The target is an AAA family ATPase from Pseudomonadota, possibly just one domain of it, and the binder is a nanobody.

Target sequence: MVLRNPWRCGKTEMKKQMASNDNDPGPRLGKVNEYLERNFPDFFAEARFHVGDDDYFLYSRFGQYLARSIEQRRAPRSKIYRGFTVLNKMARMSRKDPAVRRMLVSGPLEHLIDAPKARALAMKRLSPVAQGYLESLCE

Starting design: QVQLVESGGGLVQPGGSLRLSCAASRSINSSYYVGWYRQAPGKERESVASHLRRRFIMYADSVKGRFTISRDNAKNTVYLQMNSLKPEDTAVYYCTTFSAWSFDNSWGQGTQVTVSS

In silico complex, binder last:
Amino acid sequence: MVLRNPWRCGKTEMKKQMASNDNDPGPRLGKVNEYLERNFPDFFAEARFHVGDDDYFLYSRFGQYLARSIEQRRAPRSKIYRGFTVLNKMARMSRKDPAVRRMLVSGPLEHLIDAPKARALAMKRLSPVAQGYLESLCE
Amino acid sequence: QVQLVESGGGLVQPGGSLRLSCAASRSINSSYYVGWYRQAPGKERESVASHLRRRFIMYADSVKGRFTISRDNAKNTVYLQMNSLKPEDTAVYYCTTFSAWSFDNSWGQGTQVTVSS
Repeated sequence: MVLRNPWRCGKTEMKKQMASNDNDPGPRLGKVNEYLERNFPDFFAEARFHVGDDDYFLYSRFGQYLARSIEQRRAPRSKIYRGFTVLNKMARMSRKDPAVRRMLVSGPLEHLIDAPKARALAMKRLSPVAQGYLESLCE
Repeated sequence: QVQLVESGGGLVQPGGSLRLSCAASRSINSSYYVGWYRQAPGKERESVASHLRRRFIMYADSVKGRFTISRDNAKNTVYLQMNSLKPEDTAVYYCTTFSAWSFDNSWGQGTQVTVSS
């Protein structure tokens, strides 16, 4: 545990990784947001959103939801894999859009890397692009 | 679980500045999200500034260039520096955060900011 604590991969100090005071106008996630809304009504029922909450807030909350669902066995496997489908869609877009990459990494991947069962599952089931981002969070 | 206490509000003239503080009862260094929100009378609470992990920061369009969110890890405190204040910035300001396992945000009690001649 002490020297090989996987939890420590996700505790990178904020001053080192992706340091950016970037007031990015946000990515174009349209169809990805629609897929999320259609497949995860329970997530939207639990999460509280306010005026001005943007997709960065949305996907950070979704990462929390997904990690929690895996760790606490709160959802069937098929629903977890639909959650990974959302992340894989973002990963595909992230190849050409750095804002999507920042959103994916600083949101859901940060949550997954900190959660042992979620991390293990994500390392097996995410697309190669998303897996690569997840691995780089451990460095 | 984490308790948040906002302070630093007050009455200020247009064009003035205020610095809001949000003291947390436990470390927020690894928090996934810290945000400042505001609510004017008769209006919905709205996002003002947010700080995701790894220094990713977003601002509402209405405050860009005037407001700055920051952290002091040693003091376990989040700040909102508000410059060039306008009457439309008048509101109760709240900070919030969420942990890995609690879906409900932690909220403070709020601090009043009044921008008036």

Every structure here is computed, and every verdict on binding is a prediction about the interface rather than a measurement. Residues are numbered sequentially along each chain, not by an antibody scheme.

The nanobody starts with its CDR3 against a target helix, where its F98 and F103 between them cover the target's S60, R61, Q64, Y65 and R68. From CDR2, R53 and R54 form salt bridges in an acidic patch made by target E110 and D114, which Y32 of CDR1 also reaches. The binder's Y33 rests on target F57, and its L52, F56 and M58 gather around target Y56. The framework meets the target loop from H50 to D53.

This design is the first baseline. Each variant is made from the current baseline and compared with it, and all mutations are in the binder.

After R55->E, F56->M and N105->M, the binder is predicted to bind far more loosely. The variant has no reliable pose, so only the old contacts offer clues. F56 lay against target Y56 and R102, N105 hydrogen-bonded to target R61, and R55 only grazed the surface. Losing the ring or the hydrogen bond could each be costly.

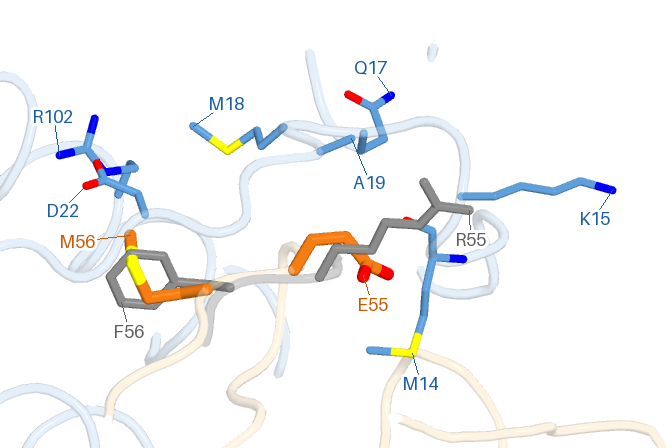
F56->M and R55->E, overlaid on the earlier pose near target M14, M18 and R102, with old side chains gray, new ones orange and target residues blue. Only one of the repeated predictions is pictured each time, with dashes for its possible hydrogen bonds; the discussion ignores those that don't recur across predictions.

R55->Y, I57->Y and W101->E: computed binding deteriorates sharply versus the baseline. No dependable pose emerges. R55 and I57 only brushed the target loop from S20 to N23, and W101 had no stable contact, so the old contacts do not explain the loss.

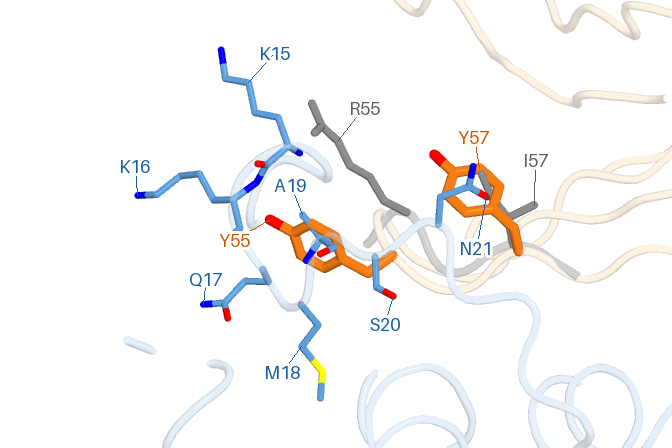
R55->Y and I57->Y, overlaid on the earlier pose beside target K15 through N21.

If the binder takes on R54->K, S102->T and F103->L, its predicted engagement with the target is severely impaired. The substitutions look conservative, yet the pose becomes uncertain. R54 formed a salt bridge with target E110, the S102 backbone bonded to target Q64, and F103 sat among target E46, Q64, Y65 and R68. Lysine keeps the charge and leucine the hydrophobicity, but neither reproduces the flat group it replaces, which may matter.

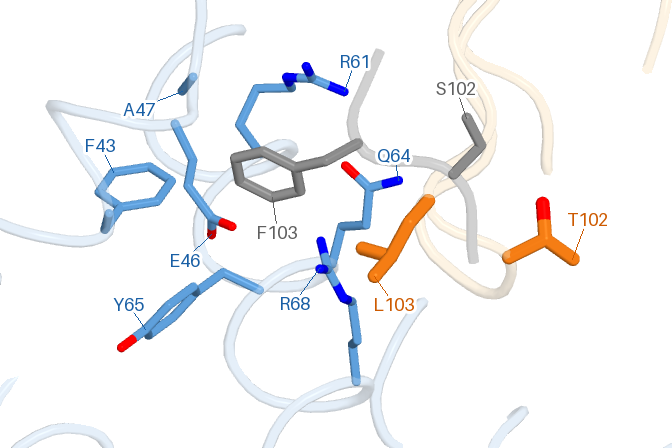
F103->L and S102->T, overlaid on the earlier pose among target E46, R61, Q64, Y65 and R68.

With R54->N, A100->E and F103->Y, the binder is expected to bind more loosely. The model cannot place it with confidence. Asparagine cannot keep the salt bridge to target E110, tyrosine brings a hydroxyl into the site F103 occupied, and glutamate adds charge where A100 made no lasting contact. Their effects cannot be separated.

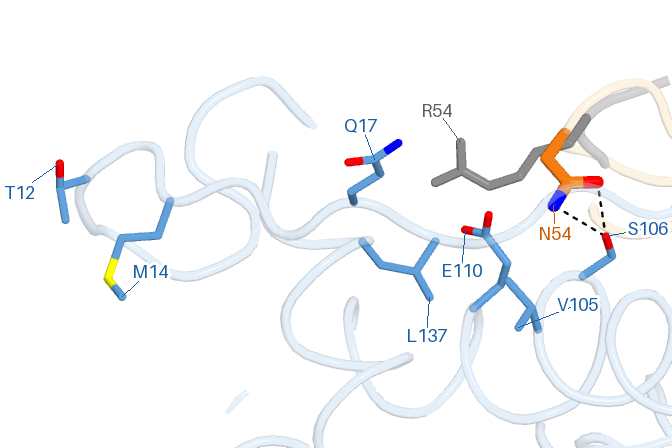
R54->N with target T12, M14, E110 and L137.

Y32->R, F98->M and D104->H: predicted binding falls far below the baseline. No convincing pose is found. Y32 lay over target E110, H111 and D114, and F98 over target S60, R61 and Q64, while D104 had no regular partner. Exchanging both rings for flexible chains plausibly weakens the fit. The starting design remains the baseline.

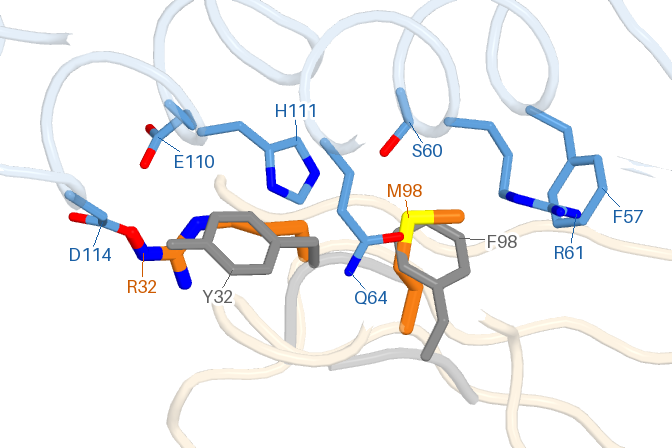
Y32->R and F98->M with target S60, R61, Q64, E110, H111 and D114.

Should the binder take on L52->F, its modelled engagement is greatly enhanced. Leucine reached only target Y56, whereas phenylalanine also meets target F57 and S60. Elsewhere, binder F103 gains packing against target R61. The larger ring probably fills space beside the target's two aromatic residues that leucine left open. This variant becomes the baseline.

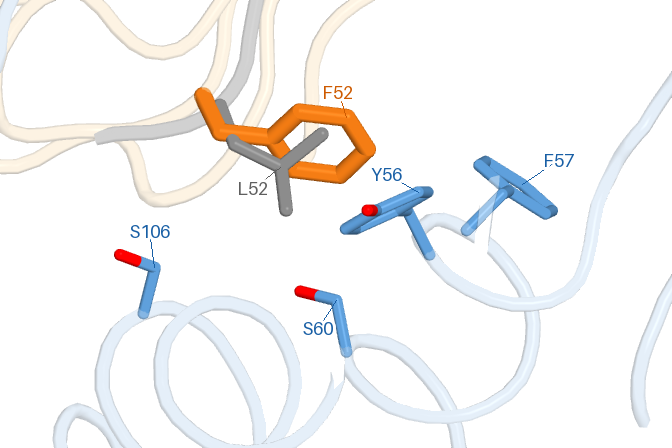
L52->F with target Y56, F57, S60 and S106.

After M58->L, the binder is predicted to bind much as before. Both side chains rest on target Y56, suggesting that either medium-sized hydrophobic residue will serve. The baseline keeps methionine.

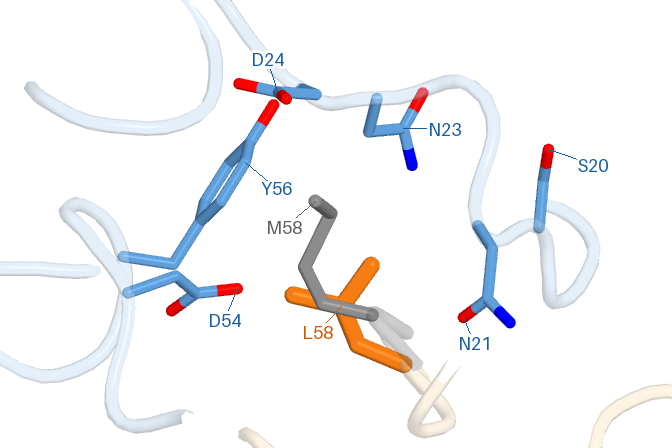
M58->L with target N23, D24, D54 and Y56.

Y33->F: computed binding deteriorates steeply. Only a hydroxyl is removed, yet the pose is no longer dependable. Y33 lay against target F57, which phenylalanine should also be able to do, so the contacts leave this result unexplained. Tyrosine stays.

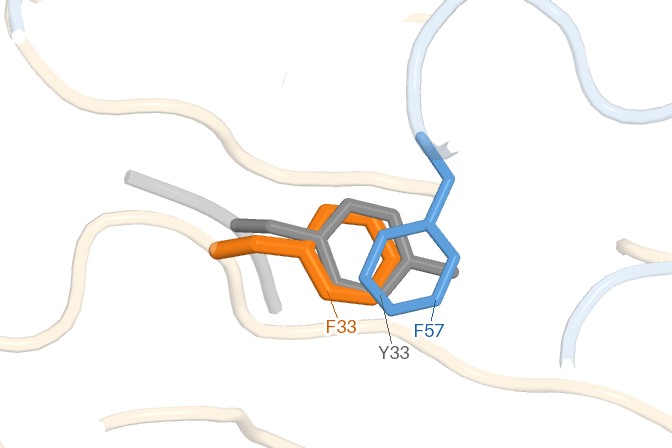
Y33->F beside target F57.

If the binder acquires Y32->N and A100->R, its engagement is expected to be enhanced. N32 still lies against target E110 and H111, and it trades tyrosine's contacts with target D114 for a hydrogen bond to H111. R100 reaches the D114 backbone, where alanine had no consistent contact. A long, positive side chain may suit this acidic region, although the gain belongs to the pair. Both mutations enter the baseline.

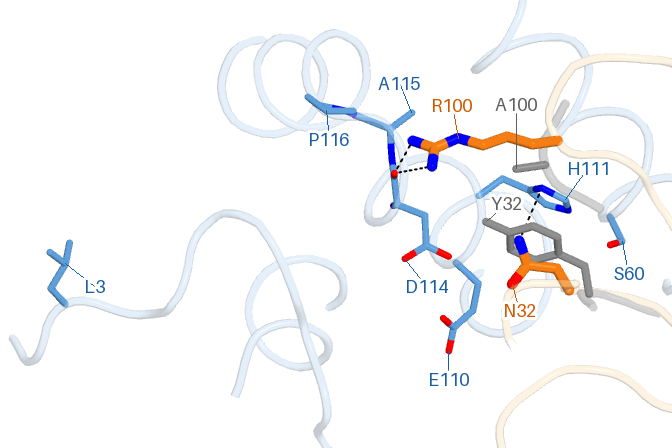
Y32->N and A100->R with target E110, H111, D114 and A115.

Following Y59->D and F98->L, the binder is predicted to bind more loosely. D59 gives up tyrosine's contact with target N21. L98 still touches target F57, S60, R61 and Q64, but no longer H111. Binder F52 also loses target F57, and binder W101 loses target R68. The smaller side chains seem to loosen packing beyond their own sites, and neither is kept.

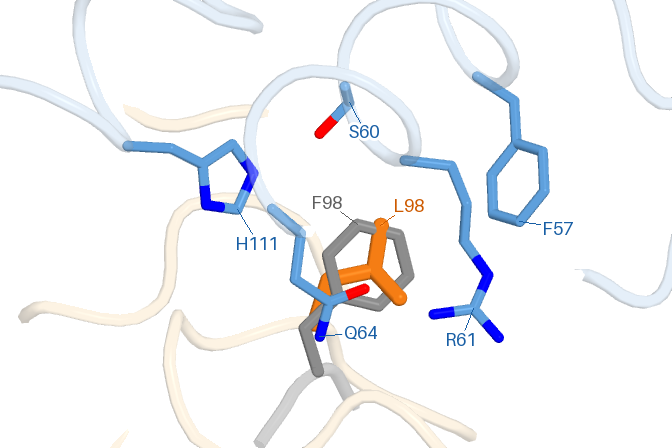
F98->L with target F57, S60, R61, Q64 and H111.

F98->V and W101->I: predicted binding drops far below the baseline. The variant has no trustworthy pose. In the baseline, F98 spans from target F57 to H111, and W101 now lies against target R68, E71 and Q72. Short, branched side chains probably cannot cover these surfaces as the rings do.

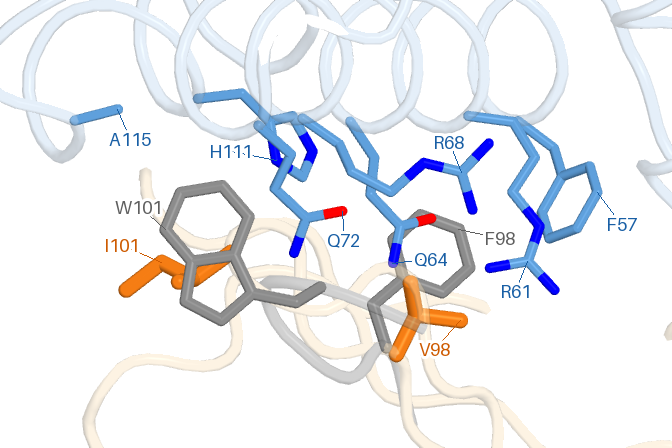
F98->V and W101->I, overlaid on the earlier pose near target F57, R61, R68, Q72 and H111.

If the binder takes on N29->I, N32->W and I57->T, its computed engagement is enhanced. W32 covers target E110, H111 and D114, with hydrogen bonds to D114 and the E110 backbone replacing the one to H111. Position 29 has no stable contact before or after, and position 57 still only skims the target. Binder W101 gains a backbone hydrogen bond to target R68, while binder R54 loses packing against target E110. Tryptophan's broad ring is the most visible explanation, but it is not tested alone. All three mutations carry forward.

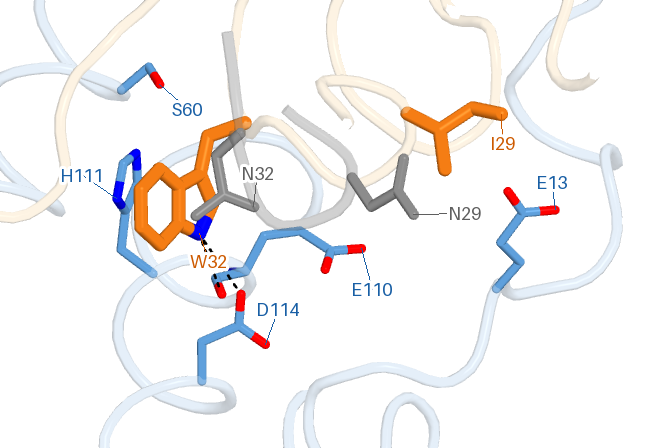
N32->W and N29->I with target E13, S60, E110, H111 and D114.

After F98->Y, the binder is expected to bind about as before. Tyrosine adds hydrogen bonds to target S60 and H111 and touches target Q64, but leaves target F57. Binder R100 also settles against target D114 and A115. The new bonds may only repay the lost packing and the cost of burying a hydroxyl. Phenylalanine is retained.

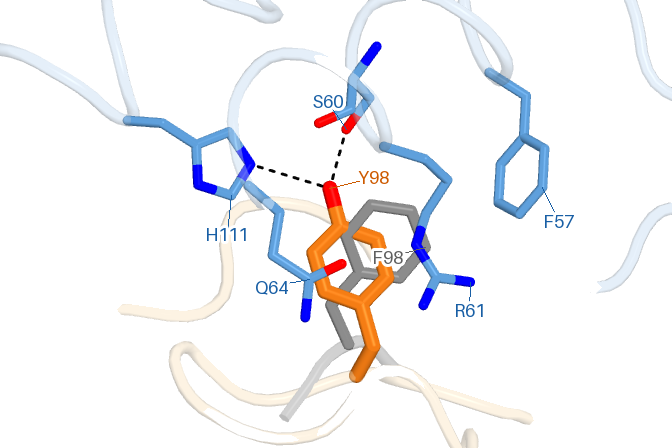
F98->Y with target F57, S60, R61, Q64 and H111.

R53->T: predicted binding holds roughly steady. The salt bridges to target E110 and D114 disappear, but threonine still touches E110 and hydrogen-bonds to target S106. A short polar residue can apparently compensate through another partner. The baseline is unchanged.

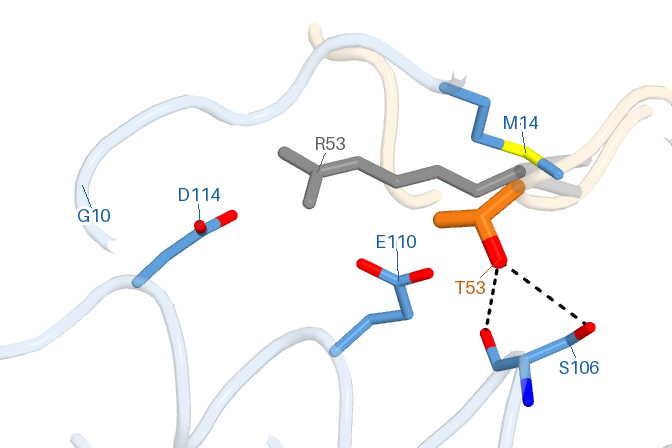
R53->T with target S106, E110 and D114.

Should the binder adopt Y33->K, R53->P and R55->G, its modelled engagement is impaired. K33 keeps the contact with target F57, and position 55 has no firm contact in either form. P53 loses the salt bridges and gains nothing. Binder W32 also gives up its bonds to target E110 and D114 and picks up target F57, S60 and R61. A weakened hold on the acidic patch is a plausible cause, and the variant is set aside.

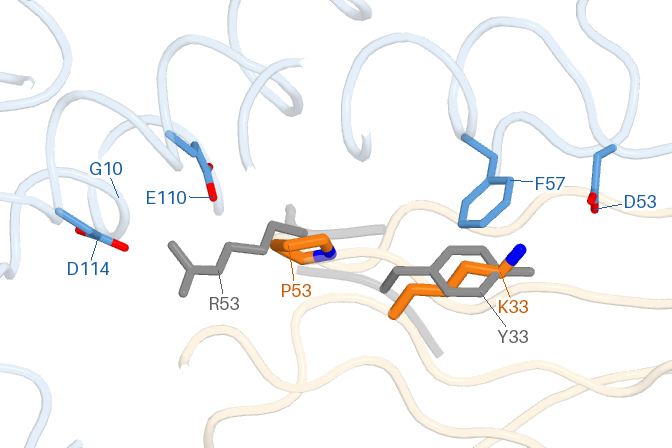
R53->P and Y33->K with target F57, E110 and D114.

After I29->T and F98->Y, the binder is predicted to bind more loosely. Y98 again hydrogen-bonds to target S60 and H111 and leaves F57. Binder R100 gains target D114, but binder W101 loses its backbone bond to target R68. Since F98->Y alone is about neutral, suspicion falls on I29->T or the combination. Neither residue at 29 holds a contact with the target, so any effect is probably indirect.

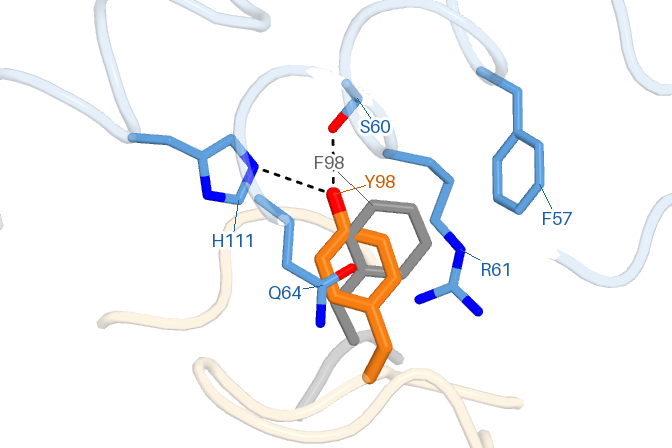
F98->Y with target S60, R61, Q64 and H111.

The best design overall carries N29->I, Y32->W, L52->F, I57->T and A100->R. It has a confidently modelled interface and is predicted to bind far better than the start.

Final design: QVQLVESGGGLVQPGGSLRLSCAASRSIISSWYVGWYRQAPGKERESVASHFRRRFTMYADSVKGRFTISRDNAKNTVYLQMNSLKPEDTAVYYCTTFSRWSFDNSWGQGTQVTVSS

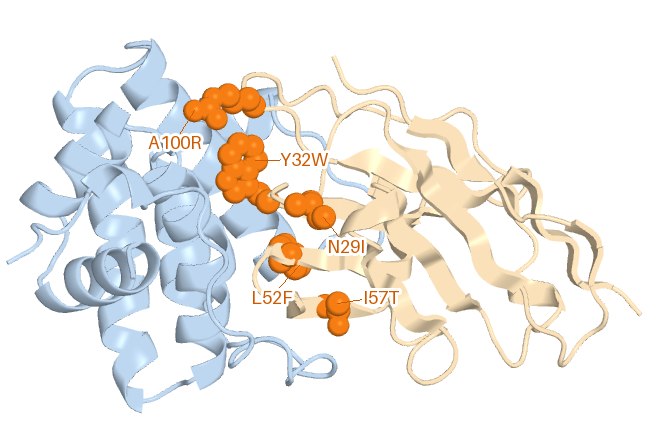
The final complex, with the target pale blue, the binder pale orange and the side chains that differ from the start as orange spheres.

For this target, the predictions favor aromatic side chains spread over its helices. The clearest case is phenylalanine at binder position 52, against target Y56, F57 and S60. They also favor keeping binder Y33 on target F57, phenylalanine or tyrosine at 98 near target S60, R61 and H111, and methionine or leucine at 58 on target Y56. Binder F56, W101 and F103 look worth preserving too, though they are only changed alongside other residues. The framework's contacts with the target's H50 to D53 loop persist but go untested.

At the target's acidic E110 and D114 patch, the favored binder has tryptophan at 32, arginine at 54, and either arginine or threonine at 53. R100 and I29 arrive in improved variants, but neither has a steady contact in the final model. The predictions argue against removing the Y33 hydroxyl, and against combinations that shrink the CDR3 rings, replace R54 or leave position 53 without a polar partner. Extra hydrogen bonds alone do not guarantee a predicted gain.